Engineer: The target is a PBDC1-like protein from Porifera, and the sequence may be one domain of it. The binder is a 69-residue minibinder.
Target sequence: MDSDLAAALGADLSAPLPSSRAEDYQNDYVIEAQWAEKCGKQSETYFKLLTAIDPKQLRLTRRDDDIYEDFLQGFSDMQIDVVRVNDLHSPEAKAMWRAFCMKYEGQIEDFNFGTLLRLDVAGEYSQENTILVPRVQFYAIEIARNRRGLNNCHYEAAQKAKKDSS
Starting binder sequence: SLAELFRELAKRELGAFFGSEEARKRARERLKRYIKIVEKLIKAAKSEEERKEFEFIKKLMEQAIEMLS

Predicted starting complex, target first:
């Protein structure tokens, strides 16, 4: 057993996490290990919603209209049916997205937290079709996908499957 | 589970995207250390499902490093 492995298993699980942003969060308590459950459930929950509710009717935040309007002002030409990684990771894209997301600091819970985005809207959350993005970036893209009808294929497939088995 | 711990670490480290260049550098260094650990977990995996899960986590950490670069 490598000593780095043993240290990571023990230290990270049993100690409070140091953070360069600790002073921005008012949390003096030792955090229980509930974070792992949140990570897995968010992607699964969101995809289930796309299959159960007409995605054009889906609301993701209280600020969806503002987010979509901002998205159209800054990113109207962006391809969002199949997201190109360079549109997220180029220096120019990073600067634009950082400014976009910072508008929602204090307004969207955990605005800076990593969330999983599907690259190809027609696909599922597979390893090849998934990229880690900030939460507000996820909302901007998925709200736009939903309003443009790009996620409706999942809803329609689920409705067909229910009719065929009923 | 250990896979869920490392996924959460990747998600939390991404927050440095909104921080200083020094904060981003420190987050990248931590992510590189996490990747070394995850690579050992990949080699030690007891099933194909477990191995694929850690390989995915490694990919998420690499994506986070790129975002923070």
């Amino acid at each position: 057993m490598d000593s780095d492995l043993a240290a990571a298993l023990g230290a990270d699980l049993s100690a409070p996490l140091p953070s360069s942003r600790a002073e921005d969060y008012q949390n003096d308590y030792v955090i229980e290990a509930q974070w792992a459950e949140k990570c897995g459930k968010q992607s699964e929950t969101y995809f289930k919603l796309l299959t159960a509710i007409d995605p054009k009717q889906l609301r993701l935040t209280r600020r969806d209209d503002d987010i979509y309007e901002d998205f159209l002002q800054g990113f109207s030409d962006m391809q969002i049916d199949v997201v190109r990684v360079n549109d997220l990771h180029s220096p120019e894209a990073k600067a634009m997205w950082r400014a976009f997301c910072m508008k929602y600091e204090g307004q969207i819970e955990d605005f800076n937290f990593g969330t999983l985005l599907r690259l190809d809207v027609a696909g599922e959350y597979s390893q090849e079709n998934t990229i880690l993005v900030p939460r507000v970036q996820f909302y901007a893209i998925e709200i736009a996908r939903n309003r443009r009808g790009l996620n409706n294929c999942h809803y329609e497939a689920a409705q067909k499957a229910k009719k065929d088995s009923s | 589970s250990l896979a869920e711990l490392f996924r959460e670490l990747a998600k939390r480290e991404l927050g440095a995207f909104f921080g200083s260049e020094e904060a981003r550098k420190r987050a990248r260094e931590r992510l590189k250390r996490y990747i070394k650990i995850v690579e050992k977990l990949i080699k030690a995996a007891k099933s194909e499902e477990e191995r694929k899960e850690f390989e995915f986590i490694k990919k998420l950490m690499e994506q986070a490093i790129e975002m923070l670069s």
Structures and outcomes alike are computed, with binding judged from modelled complexes and how favorable their interfaces look, and nothing here is measured. The starting design is the first baseline. What does L14Y do, in helix 1?

Analyst: The modelled interface deteriorates badly, so the baseline stays as it is. The binder's L14 lies against G114, L132, V133 and P134 of the target, a mostly nonpolar patch. With Y14 the model finds no placement it can trust, so there are no new contacts to read. Tyrosine's larger, partly polar side chain probably suits this spot poorly.

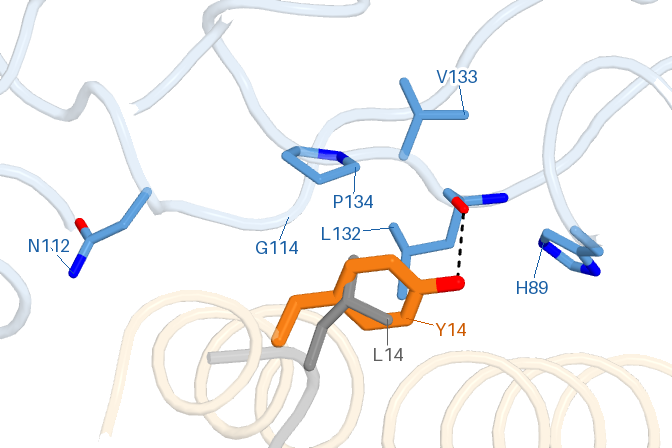
Close-up of L14Y, with the old side chain gray, the new one orange and target residues H89, N112, G114, L132, V133 and P134 blue. Throughout, dashed lines are the polar contacts of just the one model drawn; the text goes by what most predictions agree on, which may be fewer bonds.

Engineer: Next is a double variant in helix 3, L60A + M67I. How does it fare?

Analyst: It is a far poorer predicted binder than the baseline, and neither change is kept. L60 touches the target's L116. M67 sits on H89 and P134, and its backbone hydrogen-bonds to K94. Again the model gives no dependable pose. Alanine removes much of leucine's nonpolar surface, which may hurt, but the pair can't show which substitution does the damage.

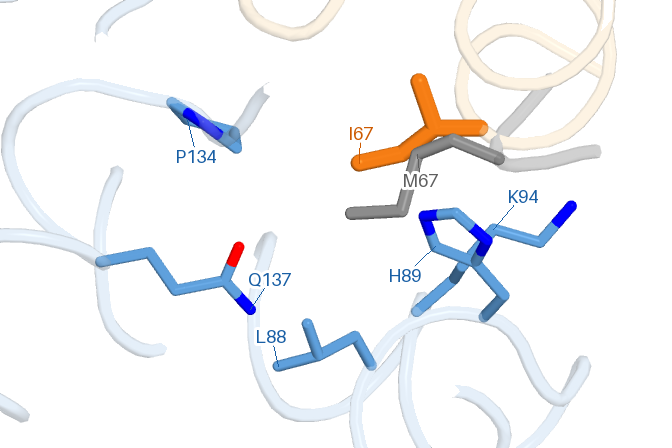
Close-up of M67I from the double variant, with target residues L88, H89, K94, P134 and Q137.

Engineer: Back in helix 1, what happens with F17M?

Analyst: Predicted binding is weaker, and the baseline holds. F17 packs against the target's K94, R98 and P134, and its backbone hydrogen-bonds to R98. M17 keeps that backbone bond and the P134 contact but loses the side-chain packing on K94 and R98. Elsewhere, the binder's E66 gains a salt bridge with K94, yet the variant still ranks lower. Losing the flat aromatic ring beside two positively charged residues is a likely cost.

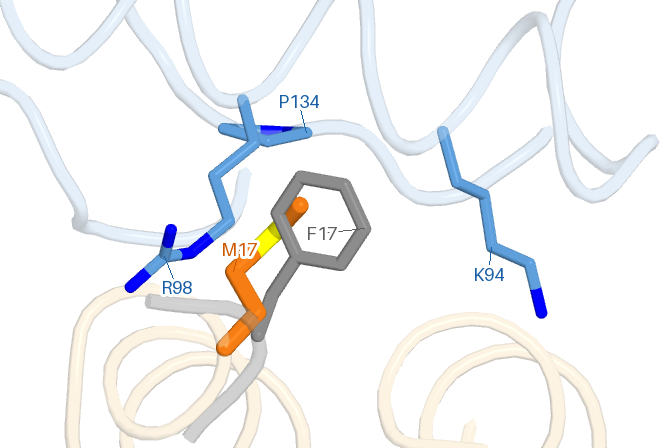
Close-up of F17M, with target residues K94, R98 and P134.

Engineer: And F56H, in helix 3?

Analyst: This one is disfavored by the calculation, so F56 stays. The phenylalanine covers L116, Q127 and T130 of the target. H56 still packs on Q127 and gains a hydrogen bond to T130, but it no longer reaches L116. Histidine is aromatic too, but smaller and more polar, so the new bond probably doesn't repay the lost nonpolar contact.

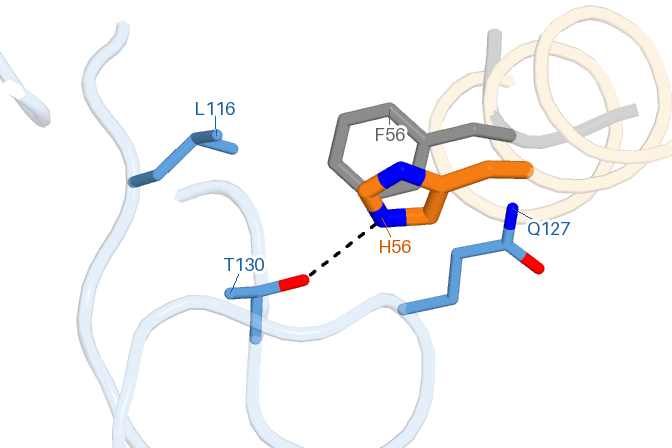
Close-up of F56H, with target residues L116, Q127 and T130.

Engineer: Position 14 again, this time with L14V. What is the result?

Analyst: The modelled interface improves, and L14V is carried forward into the baseline. V14 keeps G114, L132 and P134 and gives up only V133. Contacts also appear with the target's N-terminal stretch: the binder's L5 meets L9, its L9 meets D12, and its I37 meets D4. Valine is smaller than leucine but equally nonpolar, which may suit this patch, though the contacts don't fully account for the gain.

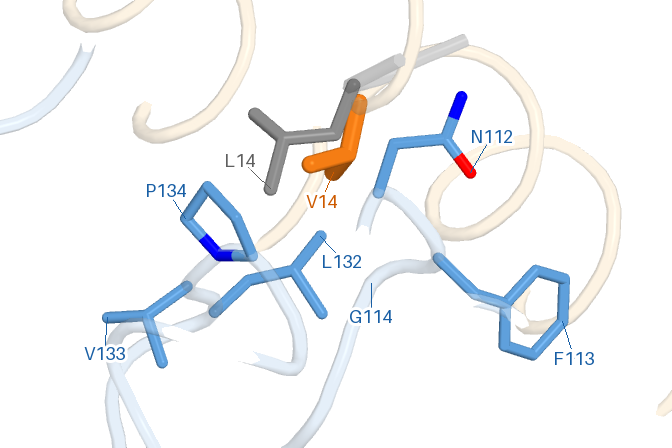
Close-up of L14V, with target residues N112, F113, G114, L132, V133 and P134.

Engineer: With V14 in the baseline, how does L9R + Q63M do, one change in helix 1 and one in helix 3?

Analyst: The pair is a poorer predicted binder, and neither change is kept. The binder's L9 touches the target's D12, while R9 contacts L17 instead. Position 63 rests on I131 both before and after. The whole pose shifts, and several contacts with the target's N-terminal stretch disappear. Since the two changes were made together, the loss can't be assigned to either.

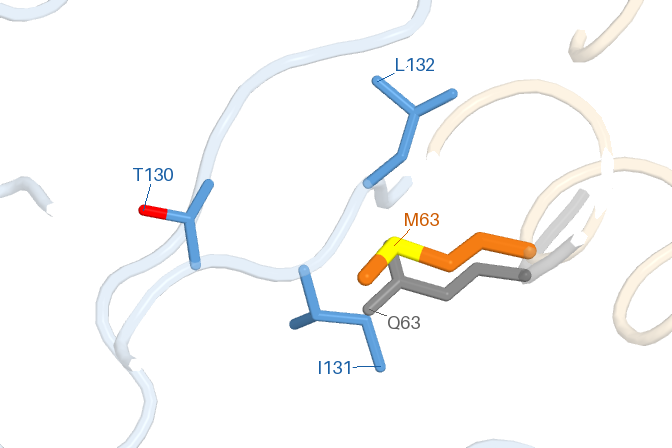
Close-up of Q63M from the double variant, with target residues T130, I131 and L132.

Engineer: What about V14Q?

Analyst: It is predicted to be very harmful, so V14 remains. Valine packs on G114, L132 and P134. The glutamine side chain gains a hydrogen bond to the backbone of L132 and touches L132 and V133, but it drops G114 and P134. A polar side chain is probably a poor match for this mostly nonpolar patch, even with a hydrogen bond in return.

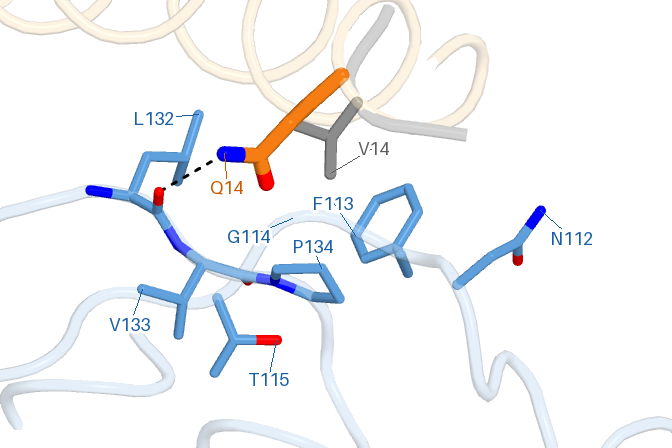
Close-up of V14Q, with target residues N112, F113, G114, T115, L132, V133 and P134.

Engineer: Now F56I, which stays nonpolar but removes the ring.

Analyst: Predicted binding is weaker, and the baseline is unchanged. In this baseline F56 packs on Q127 and T130, whereas I56 holds only Q127. A backbone hydrogen bond from the binder's K52 to Q127 also goes. Isoleucine is nonpolar but smaller and not aromatic, so the ring's broad surface seems to matter here.

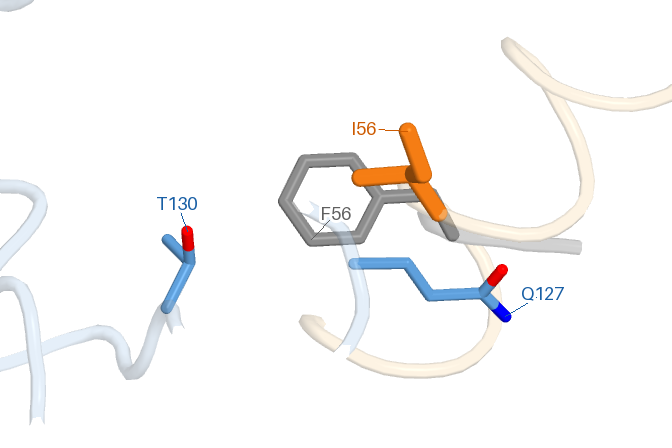
Close-up of F56I, with target residues Q127 and T130.

Engineer: The next variant pairs two helix 1 changes, A10N + F17Q. What does the calculation say?

Analyst: It strongly disfavors the pair, and neither change is kept. A10 has only marginal contact with L132, while N10 packs on F113 and G114 and its side chain hydrogen-bonds to the backbone of G114. At position 17 the losses are clear: Q17 only grazes R98 and P134, K94 is abandoned, and the backbone bond to R98 is gone. The pose moves as well. Swapping an aromatic side chain for a polar one is a plausible cause, but the pair doesn't prove it.

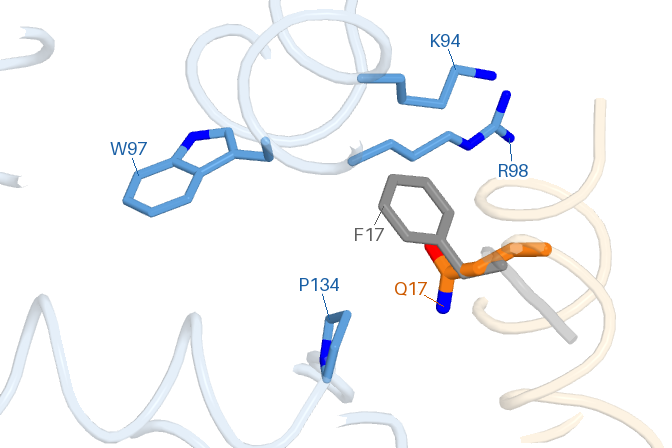
Close-up of F17Q from the double variant, with target residues K94, W97, R98 and P134.

Engineer: How does M67I do on its own?

Analyst: The modelled interface deteriorates, so M67 stays. Methionine packs on H89 and P134, and its backbone hydrogen-bonds to K94. I67 keeps H89 and picks up L132, but it loses both P134 and the backbone bond. Isoleucine is just as nonpolar but shorter and branched, so the difference may be one of shape.

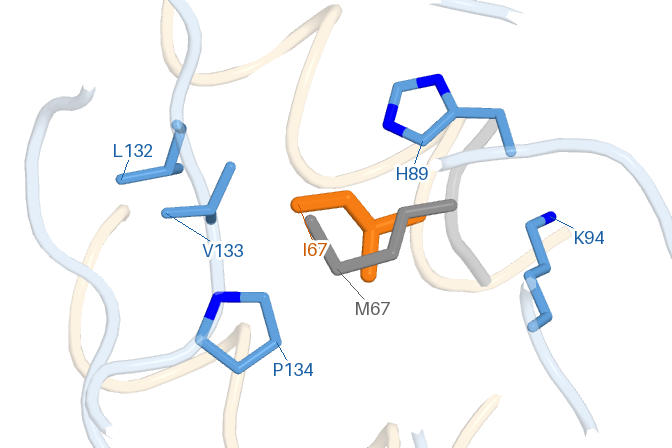
Close-up of M67I, with target residues H89, K94, L132, V133 and P134.

Engineer: And M67S at the same position?

Analyst: It is a far poorer predicted binder, and the baseline is kept. S67 retains only H89, losing P134 and the backbone hydrogen bond to K94. The pose shifts, and contacts with the target's N-terminal stretch are lost. Serine is small and polar, so it probably leaves too little nonpolar surface against the target.

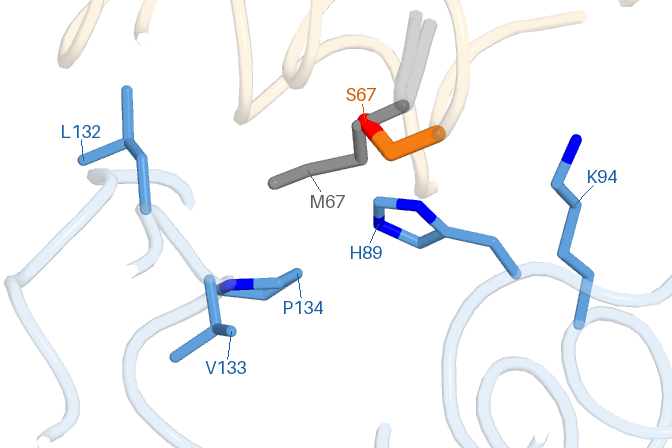
Close-up of M67S, with target residues H89, K94, L132, V133 and P134.

Engineer: In helix 1, what does K11Q do?

Analyst: It is favored by the calculation and joins L14V in the baseline. K11 packs on C39, F113, G114 and L132, and its backbone is hydrogen-bonded to that of G114. Q11 keeps F113, G114 and the backbone pairing, and its side chain adds a hydrogen bond to the backbone of G114. It gives up C39 and L132, and the pose shifts, losing some contacts with the target's N-terminal stretch. An uncharged polar side chain may suit this spot better than a charged one.

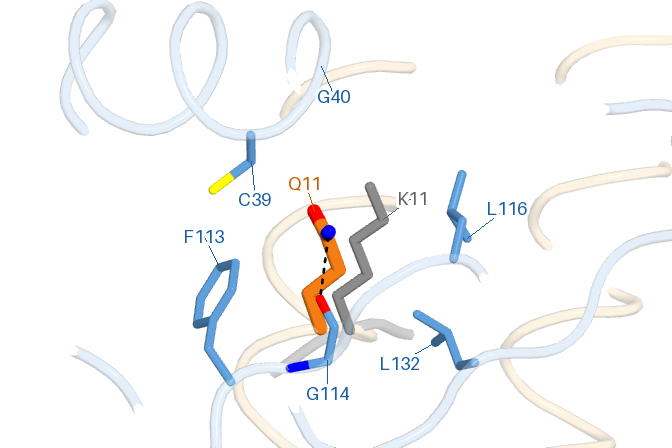
Close-up of K11Q, with target residues C39, G40, F113, G114, L116 and L132.

Engineer: With Q11 and V14 in place, what about L9Y + R24Y, in helices 1 and 2?

Analyst: The pair is predicted to be harmful, and neither change is adopted. Position 9 has no lasting contact with the target before or after. R24 sits near the target's R98, two like charges close together, and Y24 makes a hydrogen bond to R98 instead. That looks like an improvement on paper, so the contacts don't explain the weaker prediction.

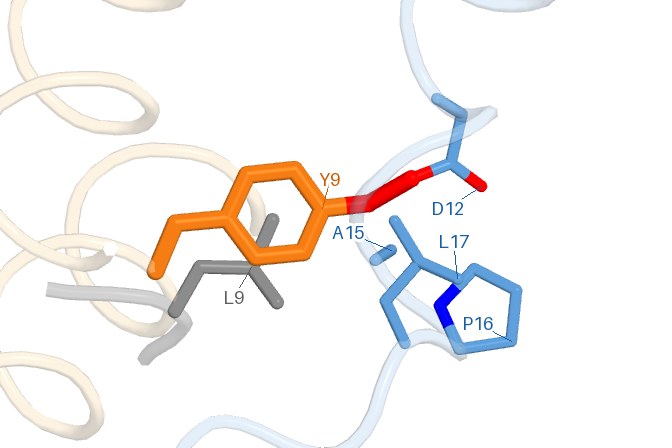
Close-up of L9Y from the double variant, with target residues D12, A15, P16 and L17.

Engineer: Next, E55K + Q63H, both in helix 3.

Analyst: The modelled interface improves, and both substitutions enter the baseline. E55 has no lasting target contact, and K55 only brushes Q127. H63 still packs on I131, though the side-chain hydrogen bond from Q63 to the backbone of T130 is lost. As the pose shifts, neighboring binder residues gain contacts: F56 with S126, K59 with Q127 and L60 with T130. Those may contribute, but the pair doesn't show which substitution helps.

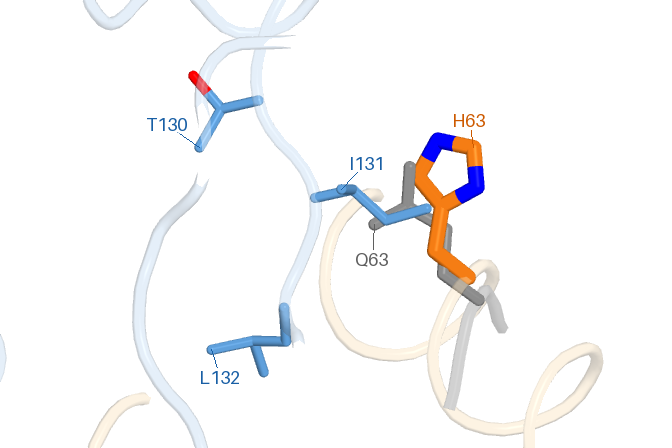
Close-up of Q63H from the double variant, with target residues T130, I131 and L132.

Engineer: Does M67I behave differently against this new baseline?

Analyst: No, predicted binding is again weaker, and M67 stays. This time I67 keeps both the packing on H89 and the backbone hydrogen bond to K94, so losing that bond can't be the whole story. F56 loses its contact with S126, a small change. Methionine's longer, unbranched side chain may simply fit better, but the contacts alone don't settle it.

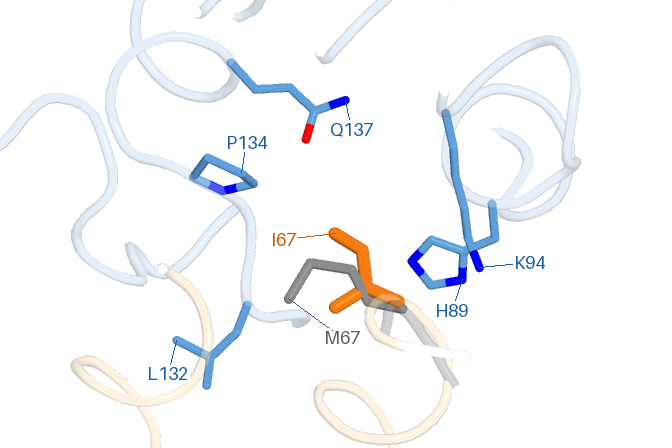
Close-up of M67I, with the old binder laid onto the new pose and target residues H89, K94, L132, P134 and Q137.

Engineer: What about F18Y, in helix 1?

Analyst: It is a poorer predicted binder, so F18 is retained. The phenylalanine is surrounded by R98, C101, M102, F111, N112 and P134 of the target. Y18 keeps C101, M102 and F111 but loses the other three. A new backbone hydrogen bond between the binder's G15 and N112 doesn't rescue the prediction. Tyrosine differs only by a hydroxyl group, so the added polarity and bulk are probably unwelcome here.

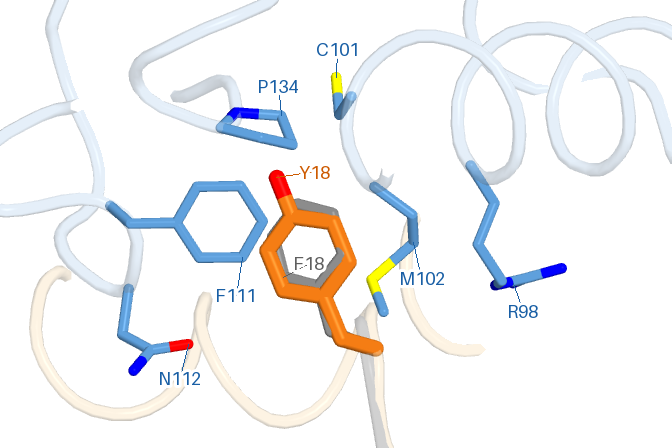
Close-up of F18Y, with the old binder laid onto the new pose and target residues R98, C101, M102, F111, N112 and P134.

Engineer: And F56K?

Analyst: The calculation disfavors it, and F56 stays. The phenylalanine packs on S126, Q127 and T130. K56 keeps Q127 and T130, and its side chain hydrogen-bonds to the backbone of Y125, but S126 is lost. Contacts with the target's N-terminal stretch even increase, including a salt bridge from the binder's K40 to D4. A charged, flexible chain is probably a weak substitute for an aromatic ring here.

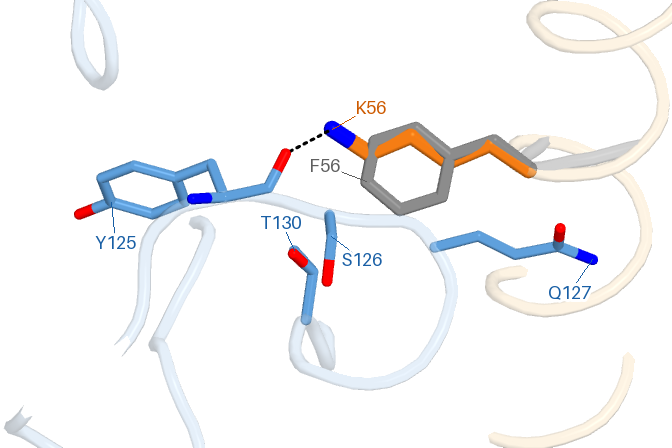
Close-up of F56K, with the old binder laid onto the new pose and target residues Y125, S126, Q127 and T130.

Engineer: Which design stands as the overall best?

Analyst: The baseline carrying K11Q + L14V + E55K + Q63H, which is a far better predicted binder than the starting design.
Final binder sequence: SLAELFRELAQREVGAFFGSEEARKRARERLKRYIKIVEKLIKAAKSEEERKEFKFIKKLMEHAIEMLS

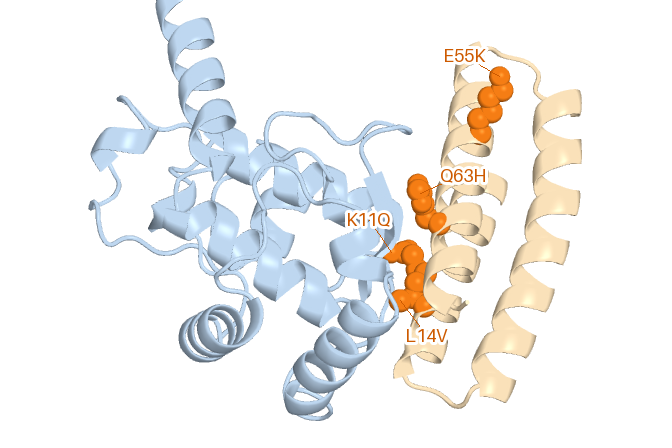
The whole final complex, with the target pale blue, the binder pale orange and the side chains that differ from the start shown as orange spheres.

Engineer: So what does this target want from a binder?

Analyst: The predictions favor a nonpolar core with a few well-placed polar contacts. In helix 1, position 14 wants a compact nonpolar side chain against G114, L132 and P134: valine is better than leucine, while tyrosine and glutamine are both very harmful. Positions 17 and 18 favor phenylalanine, the first beside K94, R98 and P134, the second among C101, M102 and F111. Even the mild changes F17M and F18Y cost predicted binding. Position 11, beside G114, favors neutral glutamine over lysine.

In helix 3, position 56 favors phenylalanine over histidine, isoleucine and lysine, near Q127 and T130. Position 67 favors methionine on H89, with isoleucine worse against two baselines and serine much worse. Leucine at 60 is a sensible choice to keep, but its replacement was tried only alongside M67I. K55 and H63 are favored as a pair, with their separate effects unknown.

What to avoid is trading nonpolar contact for a hydrogen bond: V14Q, F56H and F56K each gain one and still look weaker. Q11 shows that a polar side chain can suit the edge beside the backbone of G114. Contacts with the target's N-terminal stretch are a poor guide, since they grow with L14V and shrink with K11Q, yet both are predicted to help.